Researcher: The target is the Lcl C-terminal domain-containing protein from Arenicella chitinivorans.

Target sequence: MRILLTLLFVFTSLNFAMANEVFIDNDDQTITDVVTGLTWQKAKPSTPLSFPAALQACTNLELGGHRDWRLPEVKELLSIVDFKRYDPAINTLYFPSTSGLYWMQTSDNGSVKRRILKTRYGSISEIIEMGNPYYNAVLNFRCVR

Starting minibinder: MNLEDISAELANLVLELYIADDEGDEEKMEEIIEQIKELLEVAKQKPGSEETVYLIEEDLKEFQ

Structure prediction before any mutation:
Amino acid sequence: MRILLTLLFVFTSLNFAMANEVFIDNDDQTITDVVTGLTWQKAKPSTPLSFPAALQACTNLELGGHRDWRLPEVKELLSIVDFKRYDPAINTLYFPSTSGLYWMQTSDNGSVKRRILKTRYGSISEIIEMGNPYYNAVLNFRCVR
Amino acid sequence: MNLEDISAELANLVLELYIADDEGDEEKMEEIIEQIKELLEVAKQKPGSEETVYLIEEDLKEFQ
């Protein structure tokens, strides 16, 4: 009786582990996250940009036959962070060469505000306001749809 | 150099520190950390620098 219960638990654990294969490489420079339904730019852009320019670059991106790319919101970019990793806290099998500081957007009182993902430990900044040293920084970014 | 320019340069140096760390270039990391520390001392002499200095010093702690 106890052995049958243990085998059933192990079997269900294996099924959950297989169901947790989260990313699909679409073979067109995009990655689909099955859990969230989001599609990501696979390779980060090679040129770091200011926050306004990164917003525009994602809006103008044409990739994988799609034109509806945007700069990720905080919750979206955090969904690809793996807190079991560090340096970087990102699954580099699917998101190669992902290190450094990444722009994210958030809404605050109906305005788009800027935040930063620090990929070394997967931490996020406060809202970056005028006067913050990073306000005019040129940082990495990765588009999502 | 006004505080806005110093702040921008500090942020750029932190970005370069992340790049050097990713490349495993410890000698370049030490050079950049020293440049950050020197520029922080200049920033501290500017009125209103307290938030800038705090934020950059917190980021620097991740590498020490």

Modeller: All structures and binding outcomes here are computed predictions, and none is an experimental measurement.

Researcher: What does D59L do, in the binder's third helix?

Modeller: Predicted affinity is lower. The swap trades a carboxylate for a hydrophobic side chain, but neither design docks reliably, so contacts cannot explain the drop. The starting design remains the running best.

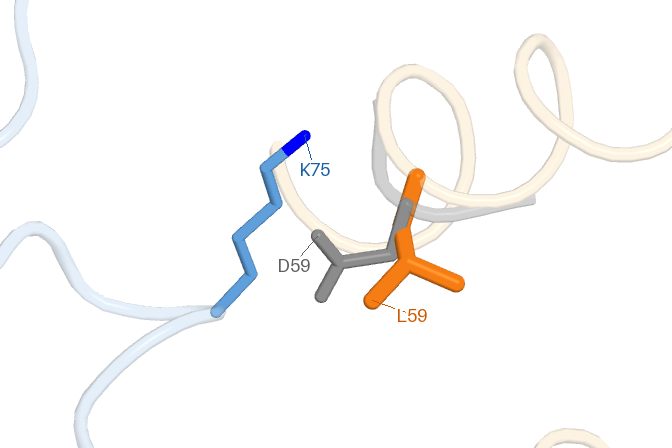
D59L near target Lys75, with the old binder laid onto the new pose; in close-ups the old side chain is gray, the new one orange and target residues blue. Dashes in these pictures mark polar contacts in a single prediction; the discussion ignores those that don't recur across predictions.

Researcher: And V14L, in the first helix?

Modeller: This variant is expected to be a weaker binder, so Val14 stays. Leucine is one carbon larger, but with both placements uncertain, I cannot say whether size is the reason.

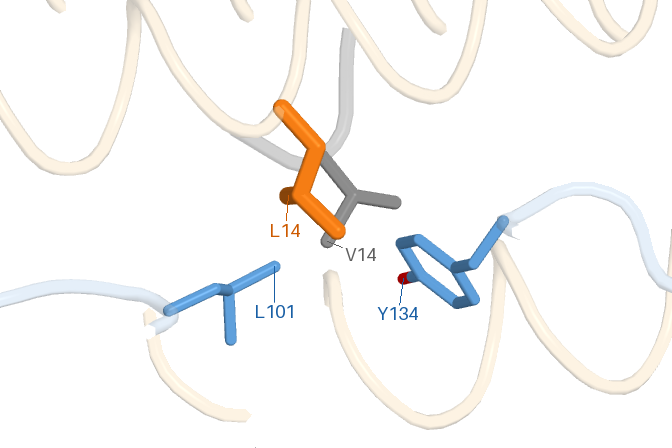
V14L with target Leu101 and Tyr134.

Researcher: What about L15F, one position along?

Modeller: It is predicted to strengthen binding and becomes the running best. With Leu15 the binder has no dependable position, whereas Phe15 settles against the target's Pro48, Leu101, Leu139 and Asn140. The broad aromatic ring probably covers this largely hydrophobic patch well enough to anchor the helix.

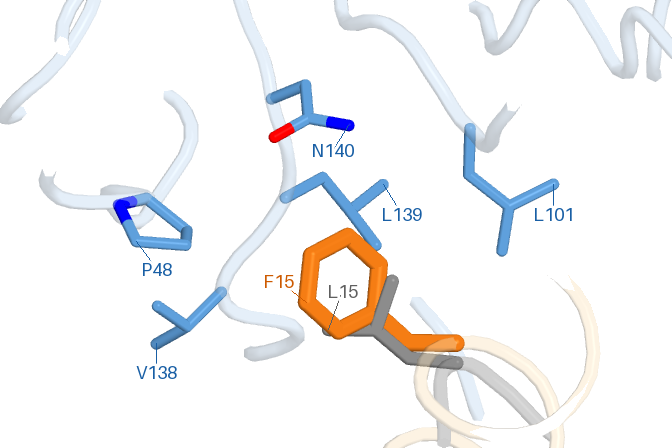
L15F with target Pro48, Leu101, Val138, Leu139 and Asn140.

Researcher: How does E62S fare, near the end of the third helix?

Modeller: Predicted affinity is higher, and the swap joins L15F in the running best. Glu62 makes backbone hydrogen bonds to the target's Arg120 and Tyr121 and rests against Tyr121. Ser62 keeps only the bond to Arg120 but lies against both residues, while binder Tyr18 loses contact with target Lys118. A small side chain may fit this loop more snugly, though these mixed changes don't clearly explain the gain.

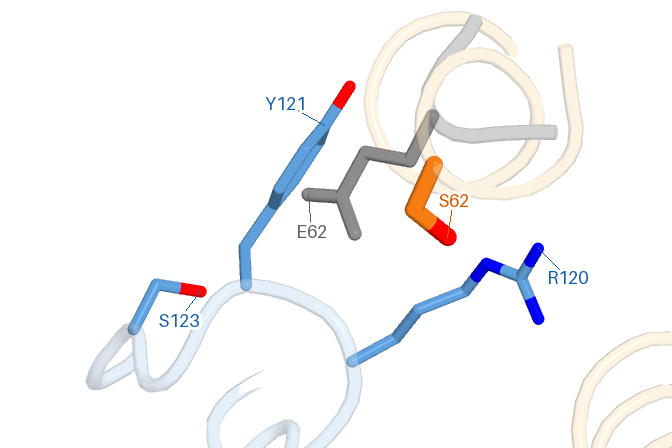
E62S with target Arg120, Tyr121 and Ser123.

Researcher: What happens with D59M on that design?

Modeller: It is predicted to weaken binding greatly. In the running best, Asp59 touches the target's Lys118 and Tyr134, forming a salt bridge with the first and a hydrogen bond with the second. Methionine cannot replace that carboxylate chemistry, which likely explains why the variant has no reliable placement. Asp59 stays.

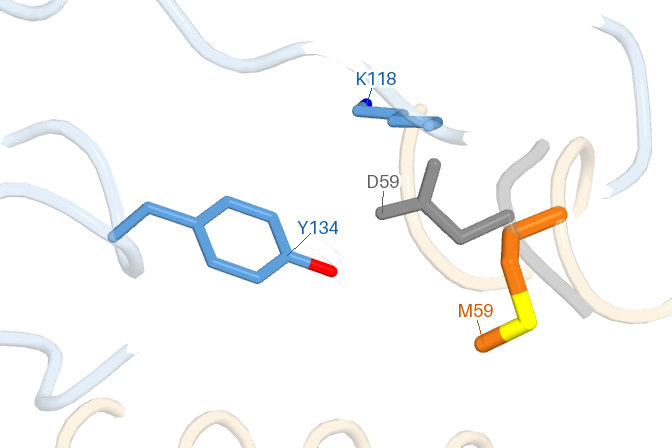
D59M with target Lys118 and Tyr134, the variant laid onto the earlier design's pose.

Researcher: And N2S, in the loop at the binder's start?

Modeller: It is predicted to be harmless but no help, so it is not kept. Neither polar side chain holds a lasting contact with the target. Elsewhere, binder Glu51 no longer sits near the similarly charged target Glu126, without evident benefit.

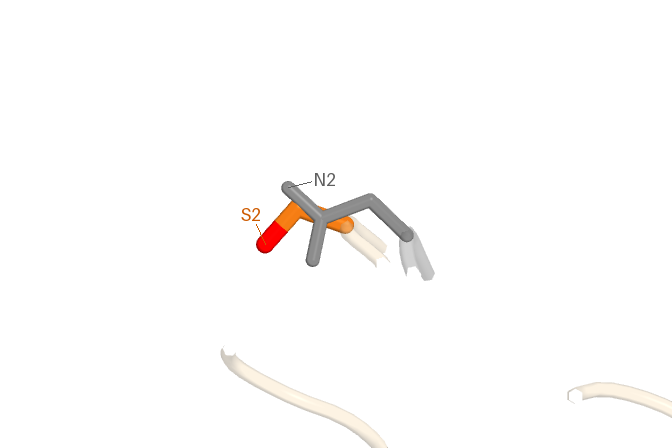
N2S, with no target residue close enough to be drawn.

Researcher: What does Y18E do, in the first helix?

Modeller: Predicted affinity is far lower, and Tyr18 is retained. The tyrosine lies against the target's Gly100, Leu101 and Arg120, while the glutamate variant fails to dock convincingly. A negative charge might seem suited to an arginine neighbour, but it apparently cannot make up for the ring's flat packing surface.

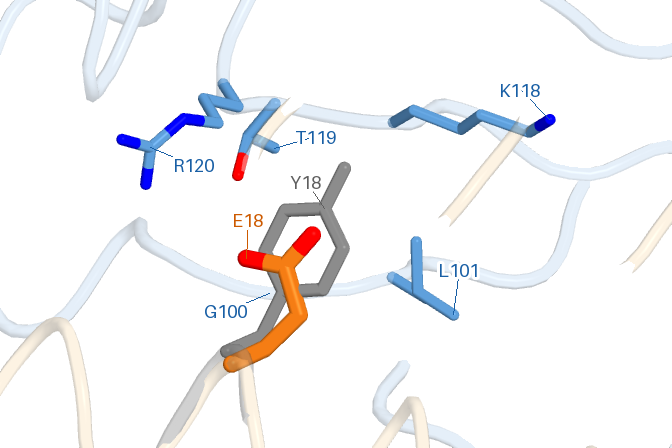
Y18E with target Gly100, Leu101, Lys118, Thr119 and Arg120.

Researcher: What about F15L, restoring the original residue?

Modeller: That variant is expected to be a much weaker binder. The phenylalanine's contacts with target Pro48, Leu101, Leu139 and Asn140 give way to an uncertain placement, even with Ser62 present. Hydrophobicity alone seems insufficient here without the ring's size and shape, so Phe15 stays.

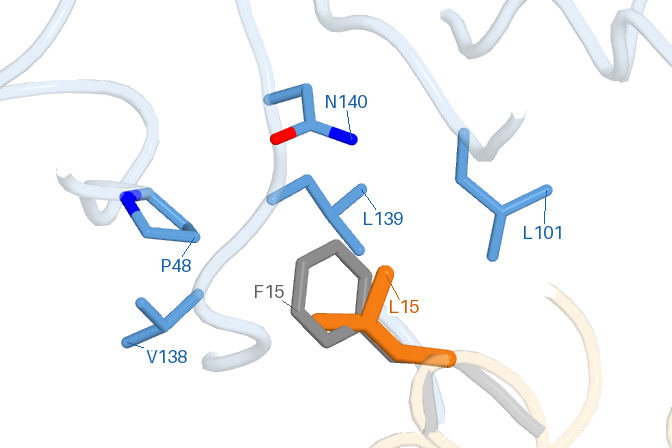
F15L with target Pro48, Leu101, Val138, Leu139 and Asn140.

Researcher: How about A11N, a helical turn earlier?

Modeller: The swap is predicted to be very harmful and is dropped. Ala11 sets its methyl group against the target's Tyr134, and with asparagine no clear binding position emerges. The larger side chain probably lacks room where the helix approaches that ring.

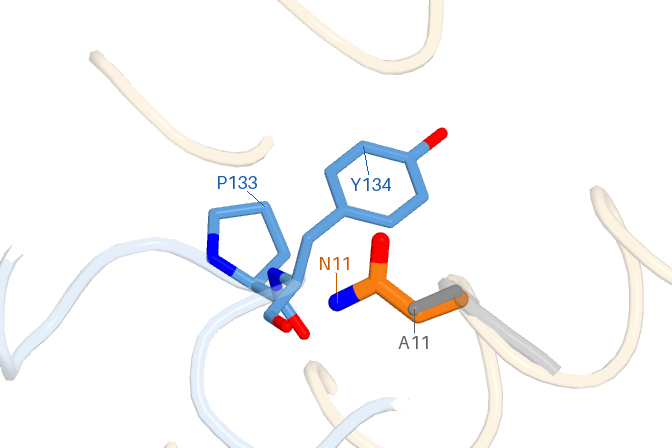
A11N with target Pro133 and Tyr134, the variant laid onto the earlier design's pose.

Researcher: And I19E, further along that helix?

Modeller: Predicted affinity is much higher, making L15F/I19E/E62S the running best. Ile19 has no consistent partner, whereas Glu19 hydrogen bonds to the target's Asn140. Binder Ala11 also gains contact with target Pro133, and binder Val14 with target Tyr134, while binder Glu51 is no longer near target Glu126. A hydrogen bond acceptor beside the Phe15 patch may help seat the whole helix.

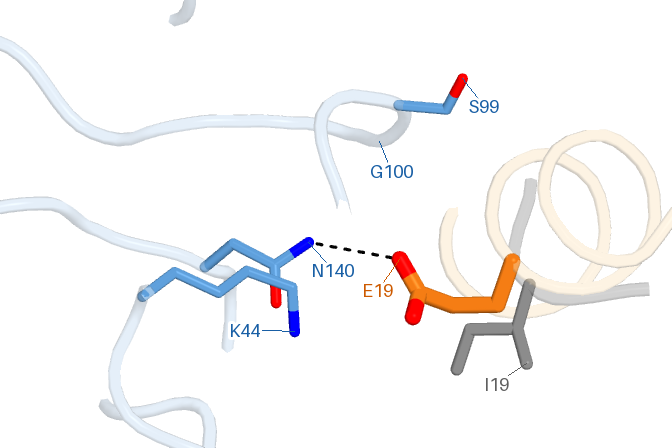
I19E with target Lys44, Ser99, Gly100 and Asn140.

Researcher: What does I32T do, in the second helix?

Modeller: Predicted affinity is essentially unchanged, and Ile32 stays. Neither isoleucine nor the smaller, more polar threonine engages the target steadily, which probably explains the indifference.

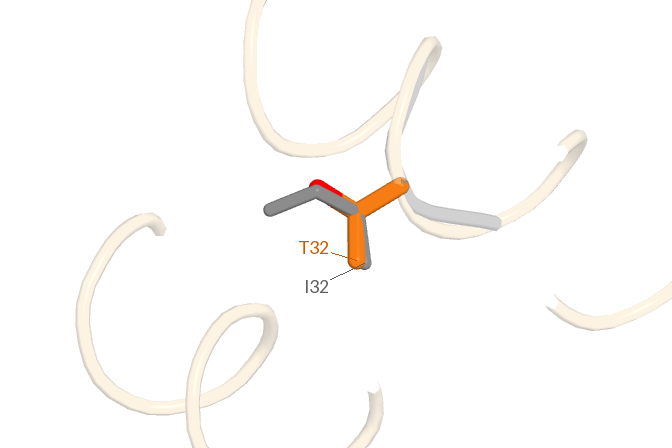
I32T, with no target residue close enough to be drawn.

Researcher: And M29K, in the same helix?

Modeller: This variant is expected to bind about as well, and it is not adopted. Met29 only grazes the target's Arg120, and Lys29 brings another positive charge near it. Any repulsion seems minor, perhaps because a flexible lysine at the interface's edge can turn toward water.

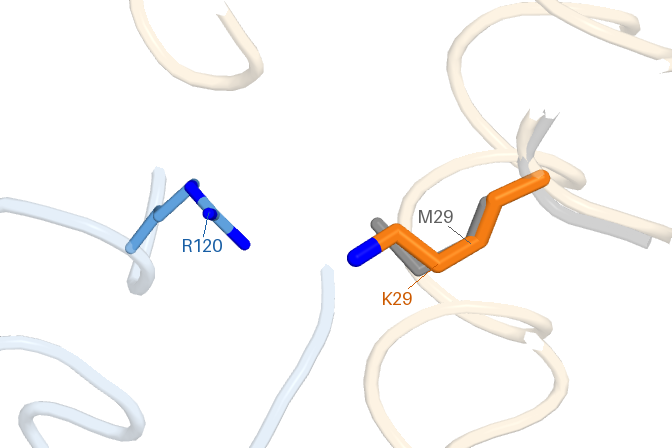
M29K with target Arg120.

Researcher: How does E23D fare, in the first helix?

Modeller: The swap is predicted to be neutral, so Glu23 remains. It shortens the side chain while keeping the charge, and neither version has a regular partner on the target.

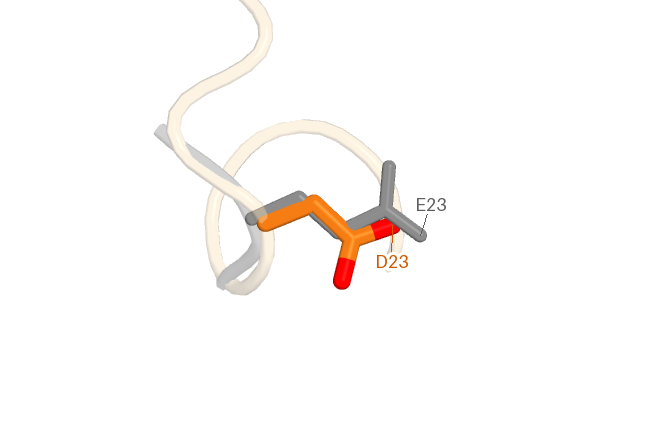
E23D, with no target residue close enough to be drawn.

Researcher: What about A11L?

Modeller: It is predicted to weaken binding sharply. Ala11 now nestles against the target's Pro133 and Tyr134, and the leucine variant has no trustworthy placement. Since polar asparagine and hydrophobic leucine both do badly, bulk is the likely problem. Alanine stays.

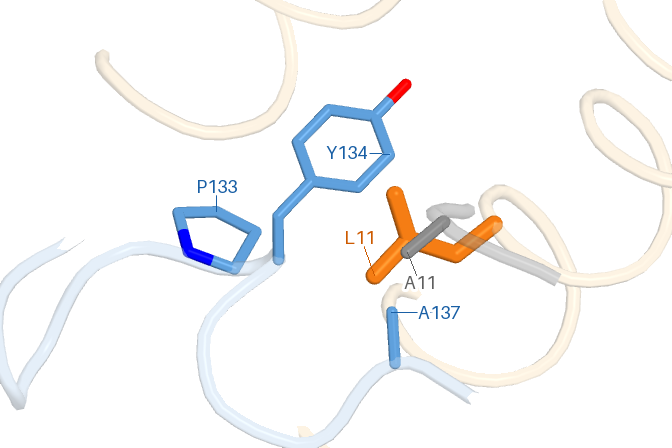
A11L with target Pro133, Tyr134 and Ala137.

Researcher: And D59V, in the third helix?

Modeller: A far weaker binder is expected, so Asp59 is kept. Valine can form neither the salt bridge to target Lys118 nor the hydrogen bond to target Tyr134, and the docking becomes uncertain. Leucine, methionine and valine all fare worse, suggesting that nonpolar packing cannot substitute for those interactions.

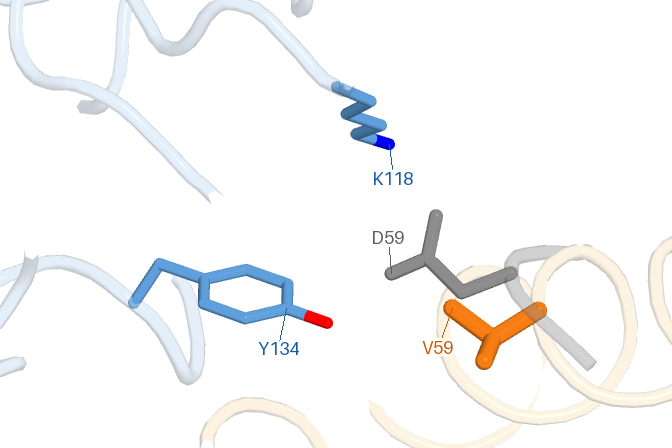
D59V with target Lys118 and Tyr134, the variant laid onto the earlier design's pose.

Researcher: What happens with Y18Q?

Modeller: Predicted affinity is much lower, and the swap is discarded. Tyr18 in the running best spans the target's Gly100, Leu101, Lys118 and Arg120, while Gln18 touches only Gly100. Binder Ala11 also loses target Pro133, and binder Val14 loses target Tyr134, so the ring appears to steady the helix well beyond its own site.

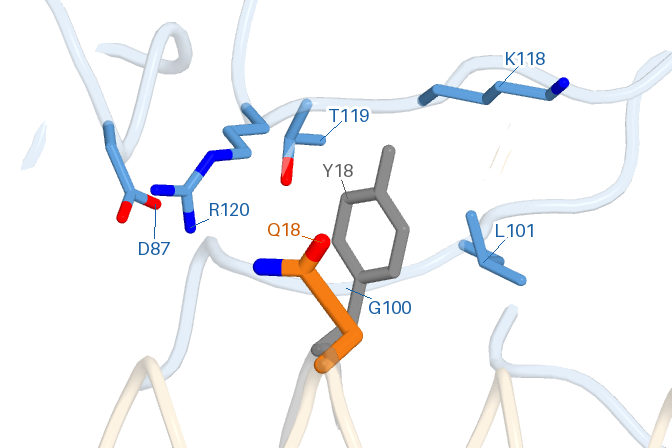
Y18Q with target Asp87, Gly100, Leu101, Lys118, Thr119 and Arg120.

Researcher: And Y18K?

Modeller: It is predicted to be highly harmful, leaving Tyr18 in place. The tyrosine's packing against target Gly100, Leu101, Lys118 and Arg120 is replaced by an unreliable placement. Charge repulsion could contribute, but acidic and neutral replacements also do badly, so the missing ring is the likelier common cause.

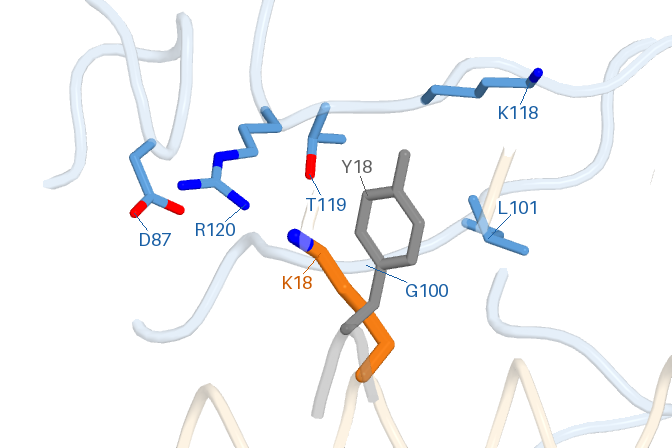
Y18K with target Asp87, Gly100, Leu101, Lys118, Thr119 and Arg120.

Researcher: Which design is best overall?

Modeller: It is L15F/I19E/E62S, which has a confidently modelled interface and is expected to be a far stronger binder than the start.

Final sequence: MNLEDISAELANLVFELYEADDEGDEEKMEEIIEQIKELLEVAKQKPGSEETVYLIEEDLKSFQ

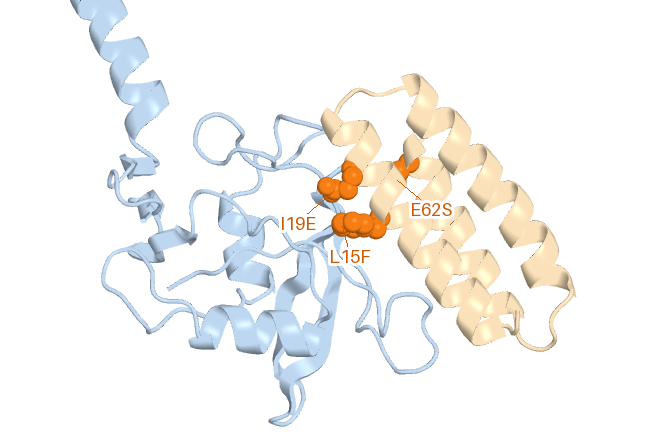
The whole final complex, with the target pale blue, the binder pale orange and side chains that differ from the start as orange spheres.

Researcher: What does this target want from a binder?

Modeller: The predictions favor an interface carried by the first and third helices, with two aromatic anchors flanking the target's strand residue Leu101. Binder Phe15 reaches across to Pro48, Leu139 and Asn140, and binder Tyr18 to Gly100, Lys118 and Arg120. Position 11 needs to stay small against target Pro133 and Tyr134, a loop also met by binder Ser7, Val14, Thr52, Leu55 and Ile56.

Around that packing, they favor acidic side chains with polar partners: binder Asp59 for target Lys118 and Tyr134, and binder Glu19 for target Asn140. Serine is preferred to glutamate at binder position 62, beside target Arg120 and Tyr121. Binder Asp21 and Phe63 also meet Arg120, and binder Asp22 hydrogen bonds to target Ser99, though no swap tests these three.

The predictions argue against losing either anchor ring, enlarging position 11 or making position 59 hydrophobic, and less conclusively against leucine at 14. The swaps at binder positions 2, 23, 29 and 32, which have little or no target contact, make no appreciable predicted difference.